# Shaping a minibinder against an archaeal DUF5678 domain

A tryptophan on a β-strand marks the binding site of the target, a DUF5678 domain-containing protein from Archaea. The site also includes helical leucines and an arginine-rich stretch of strand and loop.

Target sequence: MTTTNYEWFIENNLDRYAGKWVAIDNKQVLDSDLKLDALLEKVKDKYPKSRPFITRVRNKLLRLHS

Starting binder, 91 residues: MSKEELLELIIEAIEKKAKRLKLSEELIKEIVKEVRKELEGVSPEFLLEMIKEGNFSIEIPISDNIDVNIEFKPKDDQPIELKIIEYEKEN

In the starting model, binder strands 1 and 3 pair with the target's backbone, while helices 2 and 3 contribute side-chain contacts. Each design makes replacements in the best binder so far, the incumbent, and is compared with it. All structures and effects on binding are computed, not measured.

## 1. E38D/K89P

E38D/K89P underperforms in silico. On binder helix 2, Asp38 still packs against target Trp21 and adds a salt bridge to target Arg56. On strand 3, Pro89 loses the lysine's contact with target Leu61. Proline suits strands poorly, but either replacement could be responsible.

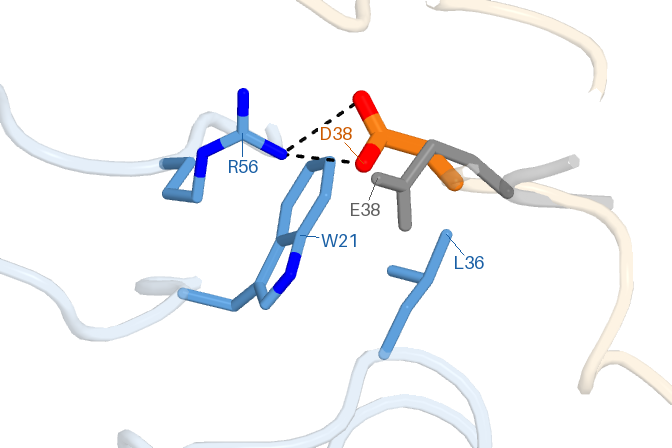
E38D beside target Trp21, Leu36 and Arg56, with the old side chain gray, the new one orange and target residues blue. The close-ups each come from a single predicted structure, whose polar contacts are dashed; the discussion ignores those that don't recur across predictions.

## 2. V42T/E86D

This pair is predicted to bind worse. The binder's loop residue Val42 rests on target Leu40, which the more polar threonine only grazes. On strand 3, Asp86 loses the glutamate's packing and backbone hydrogen bond with target Leu64. The pose shifts, and the two effects cannot be separated here.

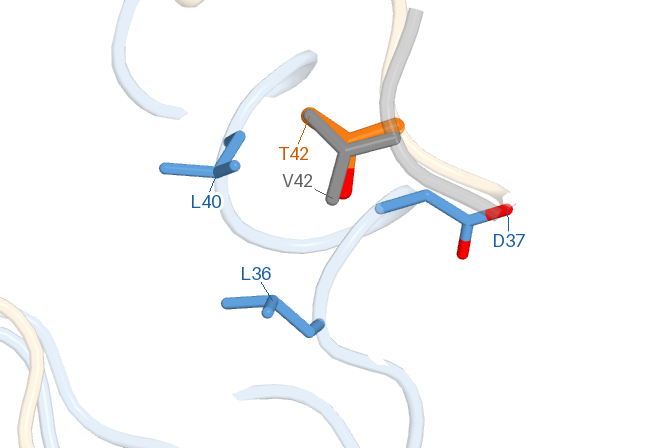
V42T with target Leu36, Asp37 and Leu40.

## 3. G54S

G54S is predicted to be neutral. Serine in this binder loop packs against target Arg51, which glycine scarcely reaches, while neighboring Asn55 loses its hold on that arginine. One contact seems to substitute for another, and the incumbent stays.

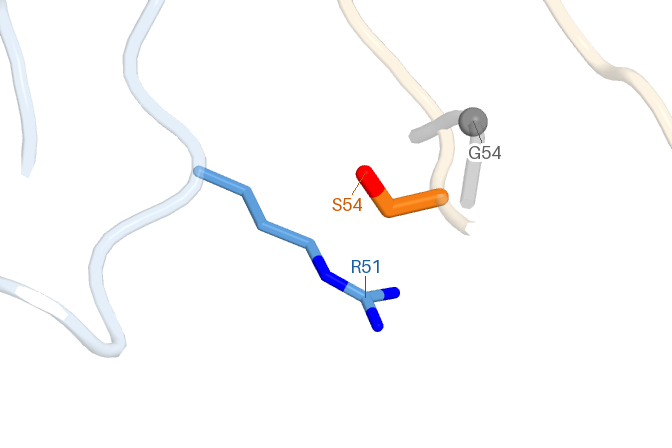
G54S beside target Arg51.

## 4. I85G

The prediction for I85G is deleterious. Ile85, on binder strand 3, packs against target Arg63; glycine makes no lasting contact. Binder Ile58 also leaves target Leu36 and Ile54. Removing a branched, strand-favoring side chain probably costs both packing and rigidity.

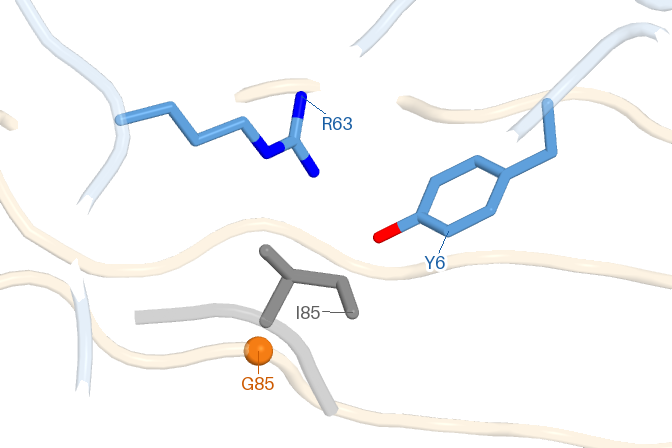
I85G with target Tyr6 and Arg63.

## 5. E38R/E59N

E38R/E59N performs about as well as the incumbent in silico and is not kept. Binder Arg38 maintains packing on target Trp21, despite the nearby positive charge of target Arg56. On strand 1, Asn59 gives up the salt bridge to target Arg63, retains the backbone pairing with target Ile54 and gains hydrogen bonds to target Thr55. Gains and losses may cancel.

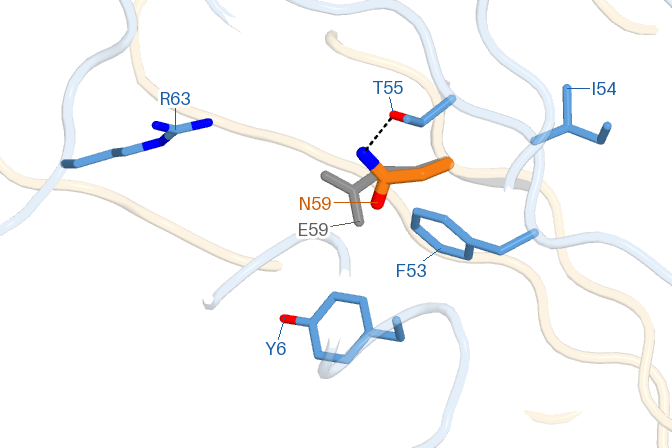
E59N among target Tyr6, Phe53, Ile54, Thr55 and Arg63.

## 6. E38K

E38K is predicted to bind far worse. The incumbent's glutamate lies against target Trp21, but the lysine variant has no reliable docked model. Repulsion from target Arg56 is an incomplete explanation, since arginine was tolerated here when accompanied by E59N.

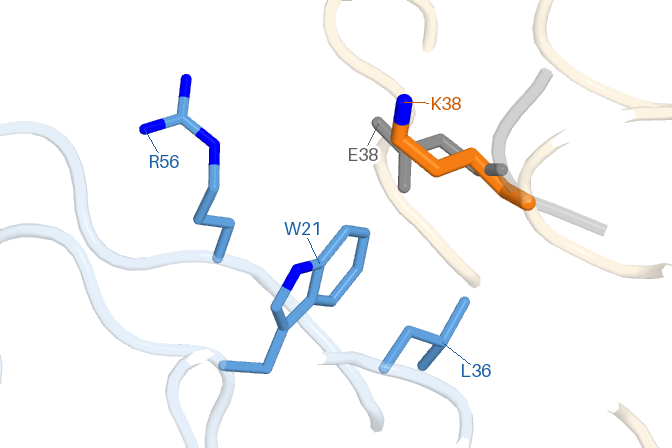
E38K near target Trp21, Leu36 and Arg56.

## 7. Y87H

With Y87H, the binder underperforms in silico. Tyr87, on strand 3, spans target Arg58, Leu61, Leu62 and Arg63 and hydrogen-bonds to Arg63. Histidine retains only the packing on Arg58, suggesting that its smaller ring cannot cover this surface.

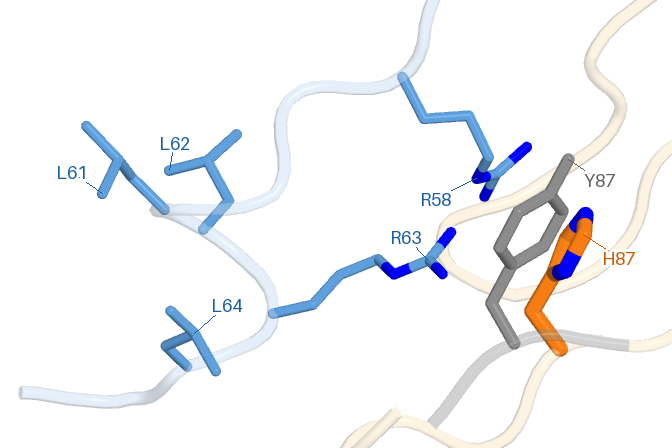
Y87H with target Arg58, Leu61, Leu62, Arg63 and Leu64.

## 8. E53K/I58A

The combination is predicted to be strongly deleterious, and no pose can be assigned with confidence. In the incumbent, Glu53 on helix 3 forms a salt bridge with target Arg51, and Ile58 on strand 1 packs against target Trp21, Leu36 and Ile54. Charge reversal, a hydrophobic cavity or both could account for the loss.

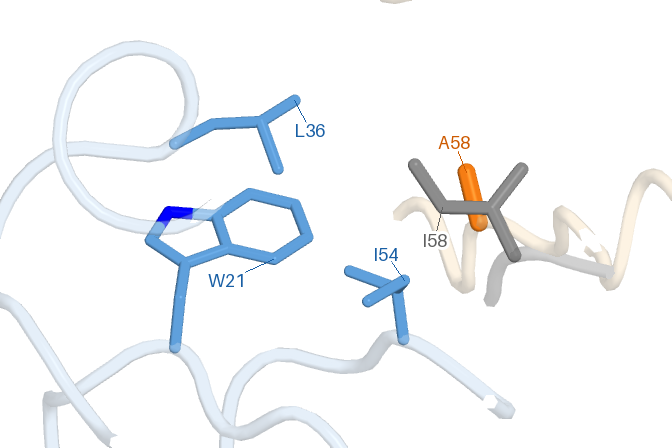
I58A, laid onto the earlier design's pose, with target Trp21, Leu36 and Ile54.

## 9. E86D

Alone, E86D is predicted to bind worse. As in design 2, aspartate loses the backbone bond and packing with target Leu64, and here binder Tyr87 also slips off target Leu62. Charge is unchanged, so aspartate's shorter reach and weak preference for strands are likelier causes.

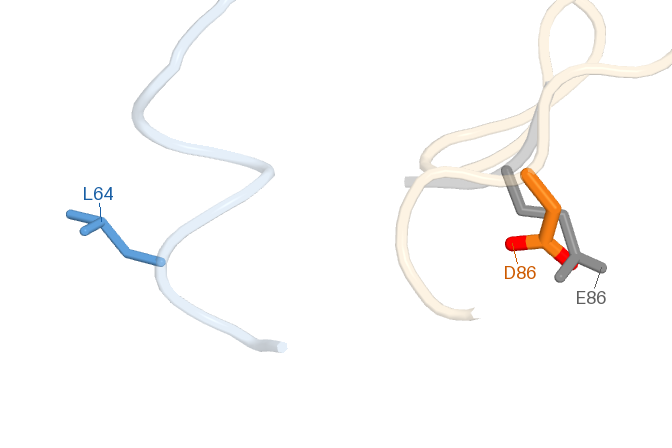
E86D beside target Leu64.

## 10. Y87S

Y87S underperforms by a wide margin in silico. Serine only brushes target Arg63, surrendering the tyrosine's broad packing and its hydrogen bond. The progression from tyrosine through histidine to serine suggests that this binder position needs a large side chain.

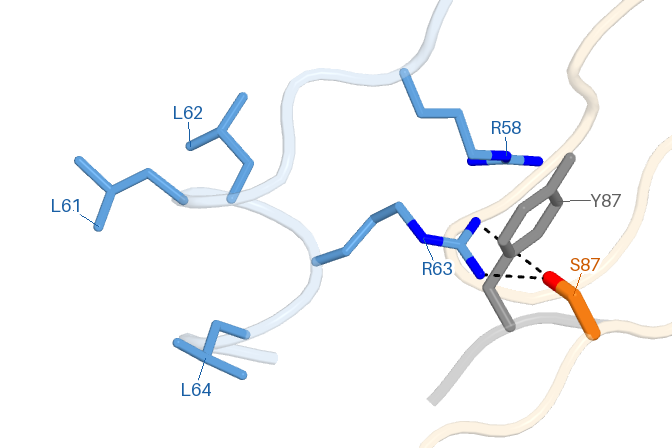
Y87S with target Arg58, Leu61, Leu62, Arg63 and Leu64.

## 11. E53S

Predicted binding is essentially unchanged by E53S, and the incumbent stands. Serine loses the salt bridge from binder helix 3 to target Arg51, so that bridge appears dispensable. This casts suspicion on I58A in design 8, although a lysine at 53 could do harm that serine does not.

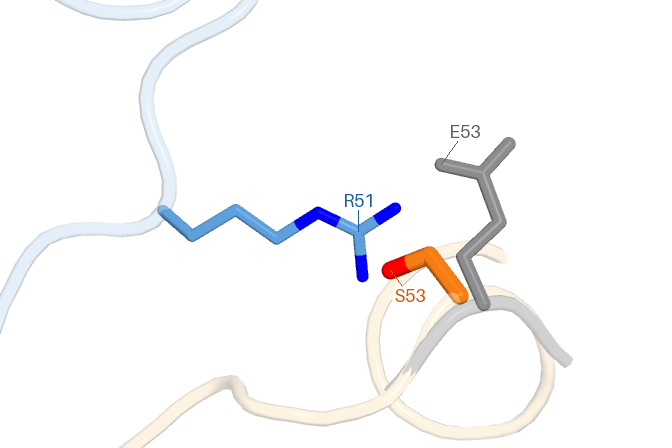
E53S beside target Arg51.

## 12. F46H

F46H is predicted to be deleterious. Phe46, on binder helix 3, packs against target Leu40 and Lys44. Histidine keeps Leu40, leaves Lys44 and hydrogen-bonds to target Asp37 and Glu41. These exposed polar bonds, which compete with water, apparently do not repay the loss of a hydrophobic ring.

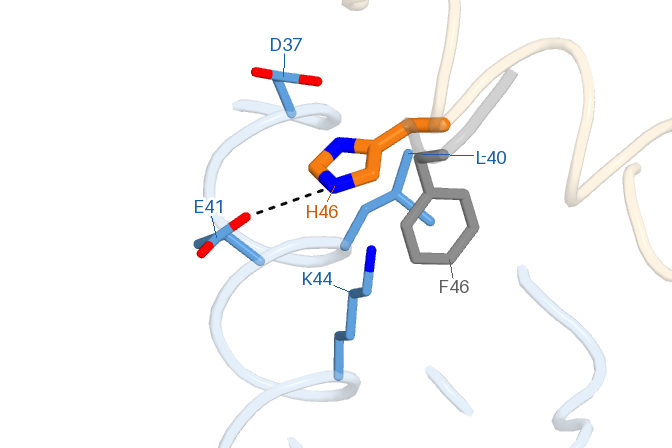
F46H with target Asp37, Leu40, Glu41 and Lys44.

## 13. E59L

In silico, E59L is neutral and is not adopted. Leucine cannot form the salt bridge to target Arg63, but it preserves the packing on target Phe53 and the backbone bond to target Ile54, and adds contact with target Thr55. Together with design 5, this suggests that strand pairing matters more than charge at binder position 59.

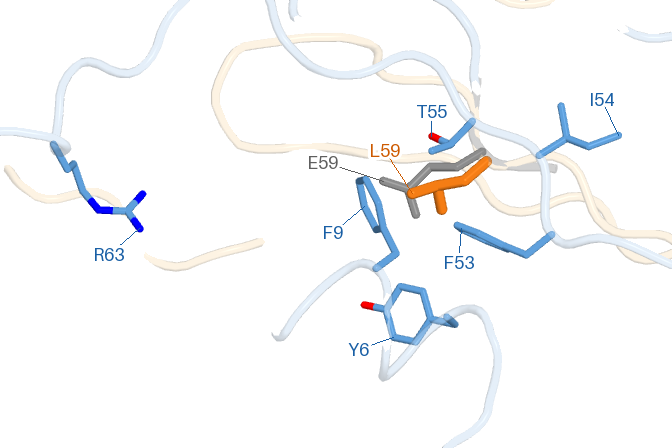
E59L among target Tyr6, Phe9, Phe53, Ile54, Thr55 and Arg63.

## 14. F56I/E86K

F56I/E86K outperforms the incumbent in silico and takes its place. Binder loop residue 56 moves from target Leu40 and Ile54 to target Arg51. Lys86 preserves the backbone bond and packing with target Leu64, consistent with a need for length rather than negative charge. Neither replacement is tested alone, so the credit belongs to the pair.

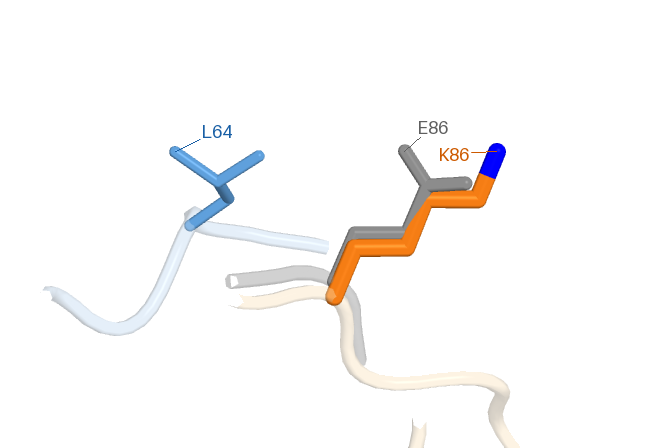
E86K beside target Leu64.

## 15. P61Q/D67E

This design is predicted to bind much worse and yields no trustworthy pose. In the incumbent, Pro61 on strand 1 packs against target Trp21 and Arg56, while Asp67 on strand 2 forms a salt bridge with target Arg58. Losing proline's rigid ring or lengthening the acid could each disturb the fit.

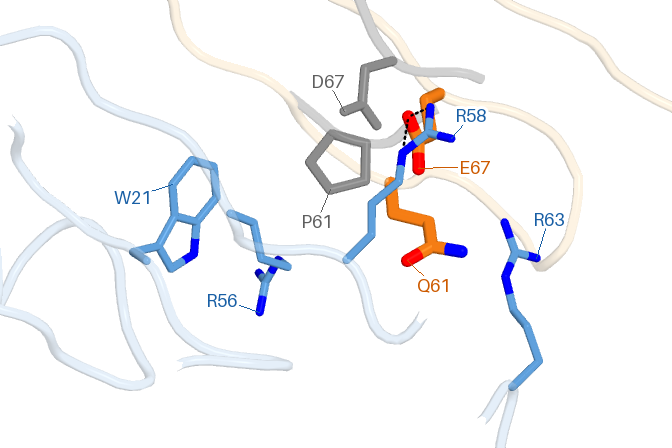
P61Q/D67E with target Trp21, Arg56, Arg58 and Arg63.

## 16. E38D

On its own, E38D underperforms severely in silico. Aspartate still touches target Trp21 and gains a salt bridge to target Arg56, but the pose shifts, and binder Glu49, Glu53 and Asn55 all lose target Arg51. The shorter side chain may gain its local bridge at the expense of the wider fit.

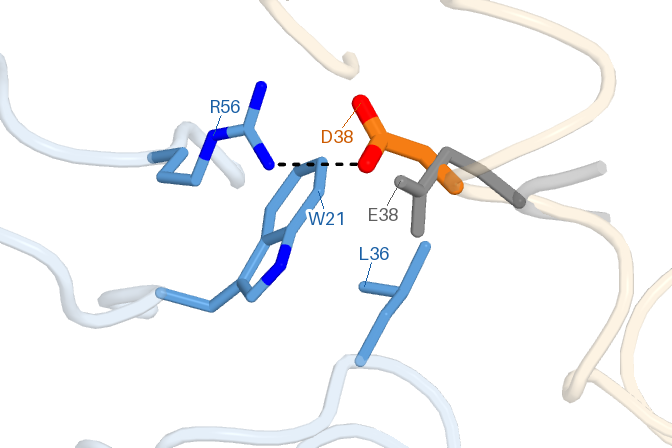
E38D near target Trp21, Leu36 and Arg56.

## 17. E49D

E49D is predicted to be beneficial and joins the incumbent. On binder helix 3, aspartate keeps the glutamate's salt bridges to target Lys44 and Arg51 and adds a hydrogen bond with Arg51 that involves the backbone. Binder Glu53 loses its bridge to that arginine. The shorter acid may hold this target loop more snugly.

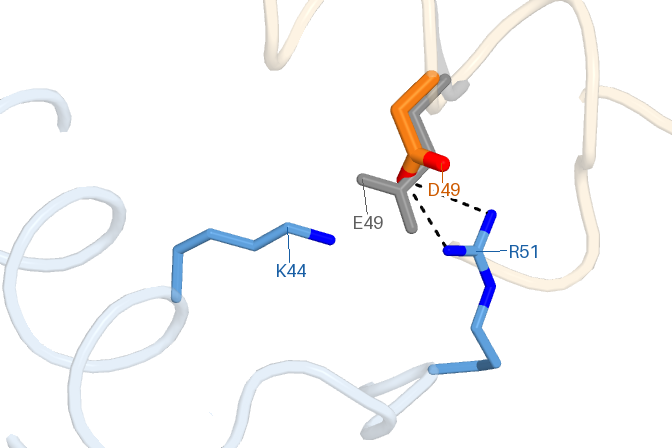
E49D with target Lys44 and Arg51.

## 18. N69I

The binder carrying N69I is predicted to bind better and becomes the incumbent. Asn69, on strand 2, hardly reaches target Tyr6 and Phe53, whereas isoleucine packs against both. Binder Glu59 also gains a hydrogen bond to target Thr55. A hydrophobic, strand-favoring residue plausibly suits these aromatic rings better than a polar amide.

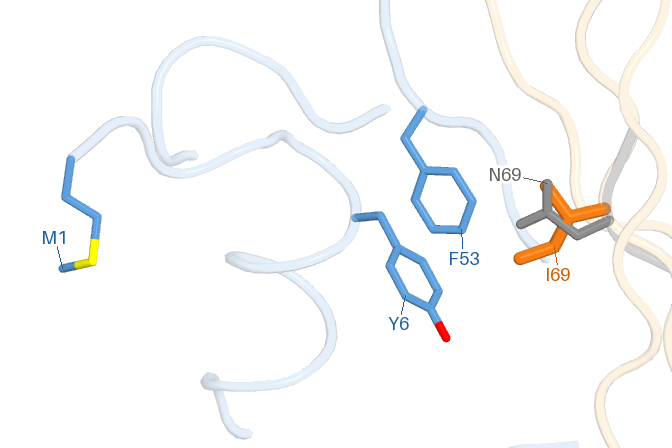
N69I with target Met1, Tyr6 and Phe53.

## 19. E38D

In this background, E38D is predicted to be strongly deleterious. Aspartate packs on target Trp21, as glutamate does, with no bridge to target Arg56. Farther away, binder Ile69 loses target Phe53 and binder Glu90 loses target Leu62. The local contacts do not explain so large a penalty.

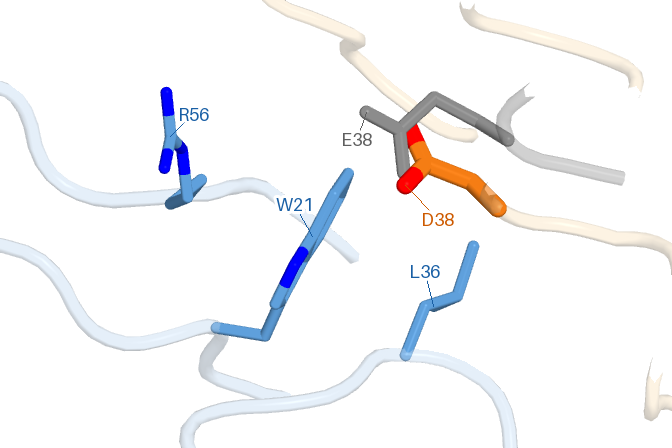
E38D with target Trp21, Leu36 and Arg56.

## What the target wants from a binder

The best design is number 18, carrying E49D/F56I/N69I/E86K. It is predicted to bind far better than the starting binder, with a confidently modelled interface.

Final sequence: MSKEELLELIIEAIEKKAKRLKLSEELIKEIVKEVRKELEGVSPEFLLDMIKEGNISIEIPISDNIDVIIEFKPKDDQPIELKIIKYEKEN

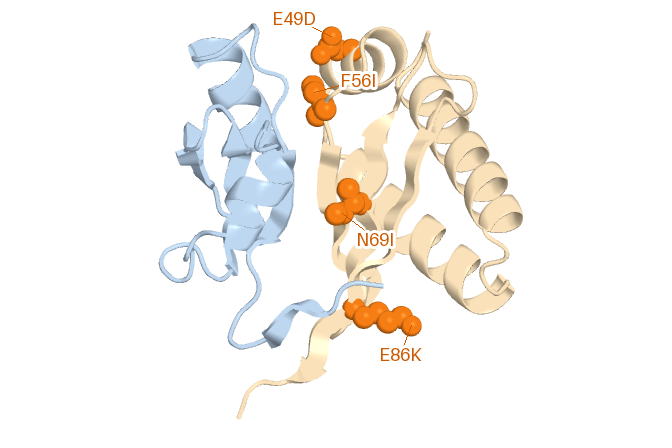
The final complex, with the target pale blue, the binder pale orange and side chains that differ from the start as orange spheres.

The predictions favor backbone pairing reinforced by hydrophobic packing. Binder Ser57 and Glu59 pair with the target around Ile54, while Lys86, Glu88 and Glu90 pair with target Leu64, Leu62 and Lys60. Along binder strand 3, the models prefer isoleucine at 85, a long side chain at 86 and the large tyrosine ring at 87.

Elsewhere, they favor hydrophobic binder residues at 69, against target Tyr6 and Phe53, and at 46, against target Leu40. Near target Arg51, they prefer aspartate at 49 and accommodate isoleucine at 56, the latter tested only with Lys86. Glutamate is the safest choice at 38, beside target Trp21. Binder Val42, Ile58, Pro61, Asp67 and Lys89 are worth retaining, though the evidence comes only from paired replacements. Binder positions 53, 54 and 59 tolerate some change.

The replacements to avoid in the binder are aspartate or lysine at 38, histidine at 46, glycine at 85, aspartate at 86 and smaller residues at 87. In these predictions, an added salt bridge or hydrogen bond is no guarantee of improvement if packing or the overall pose suffers.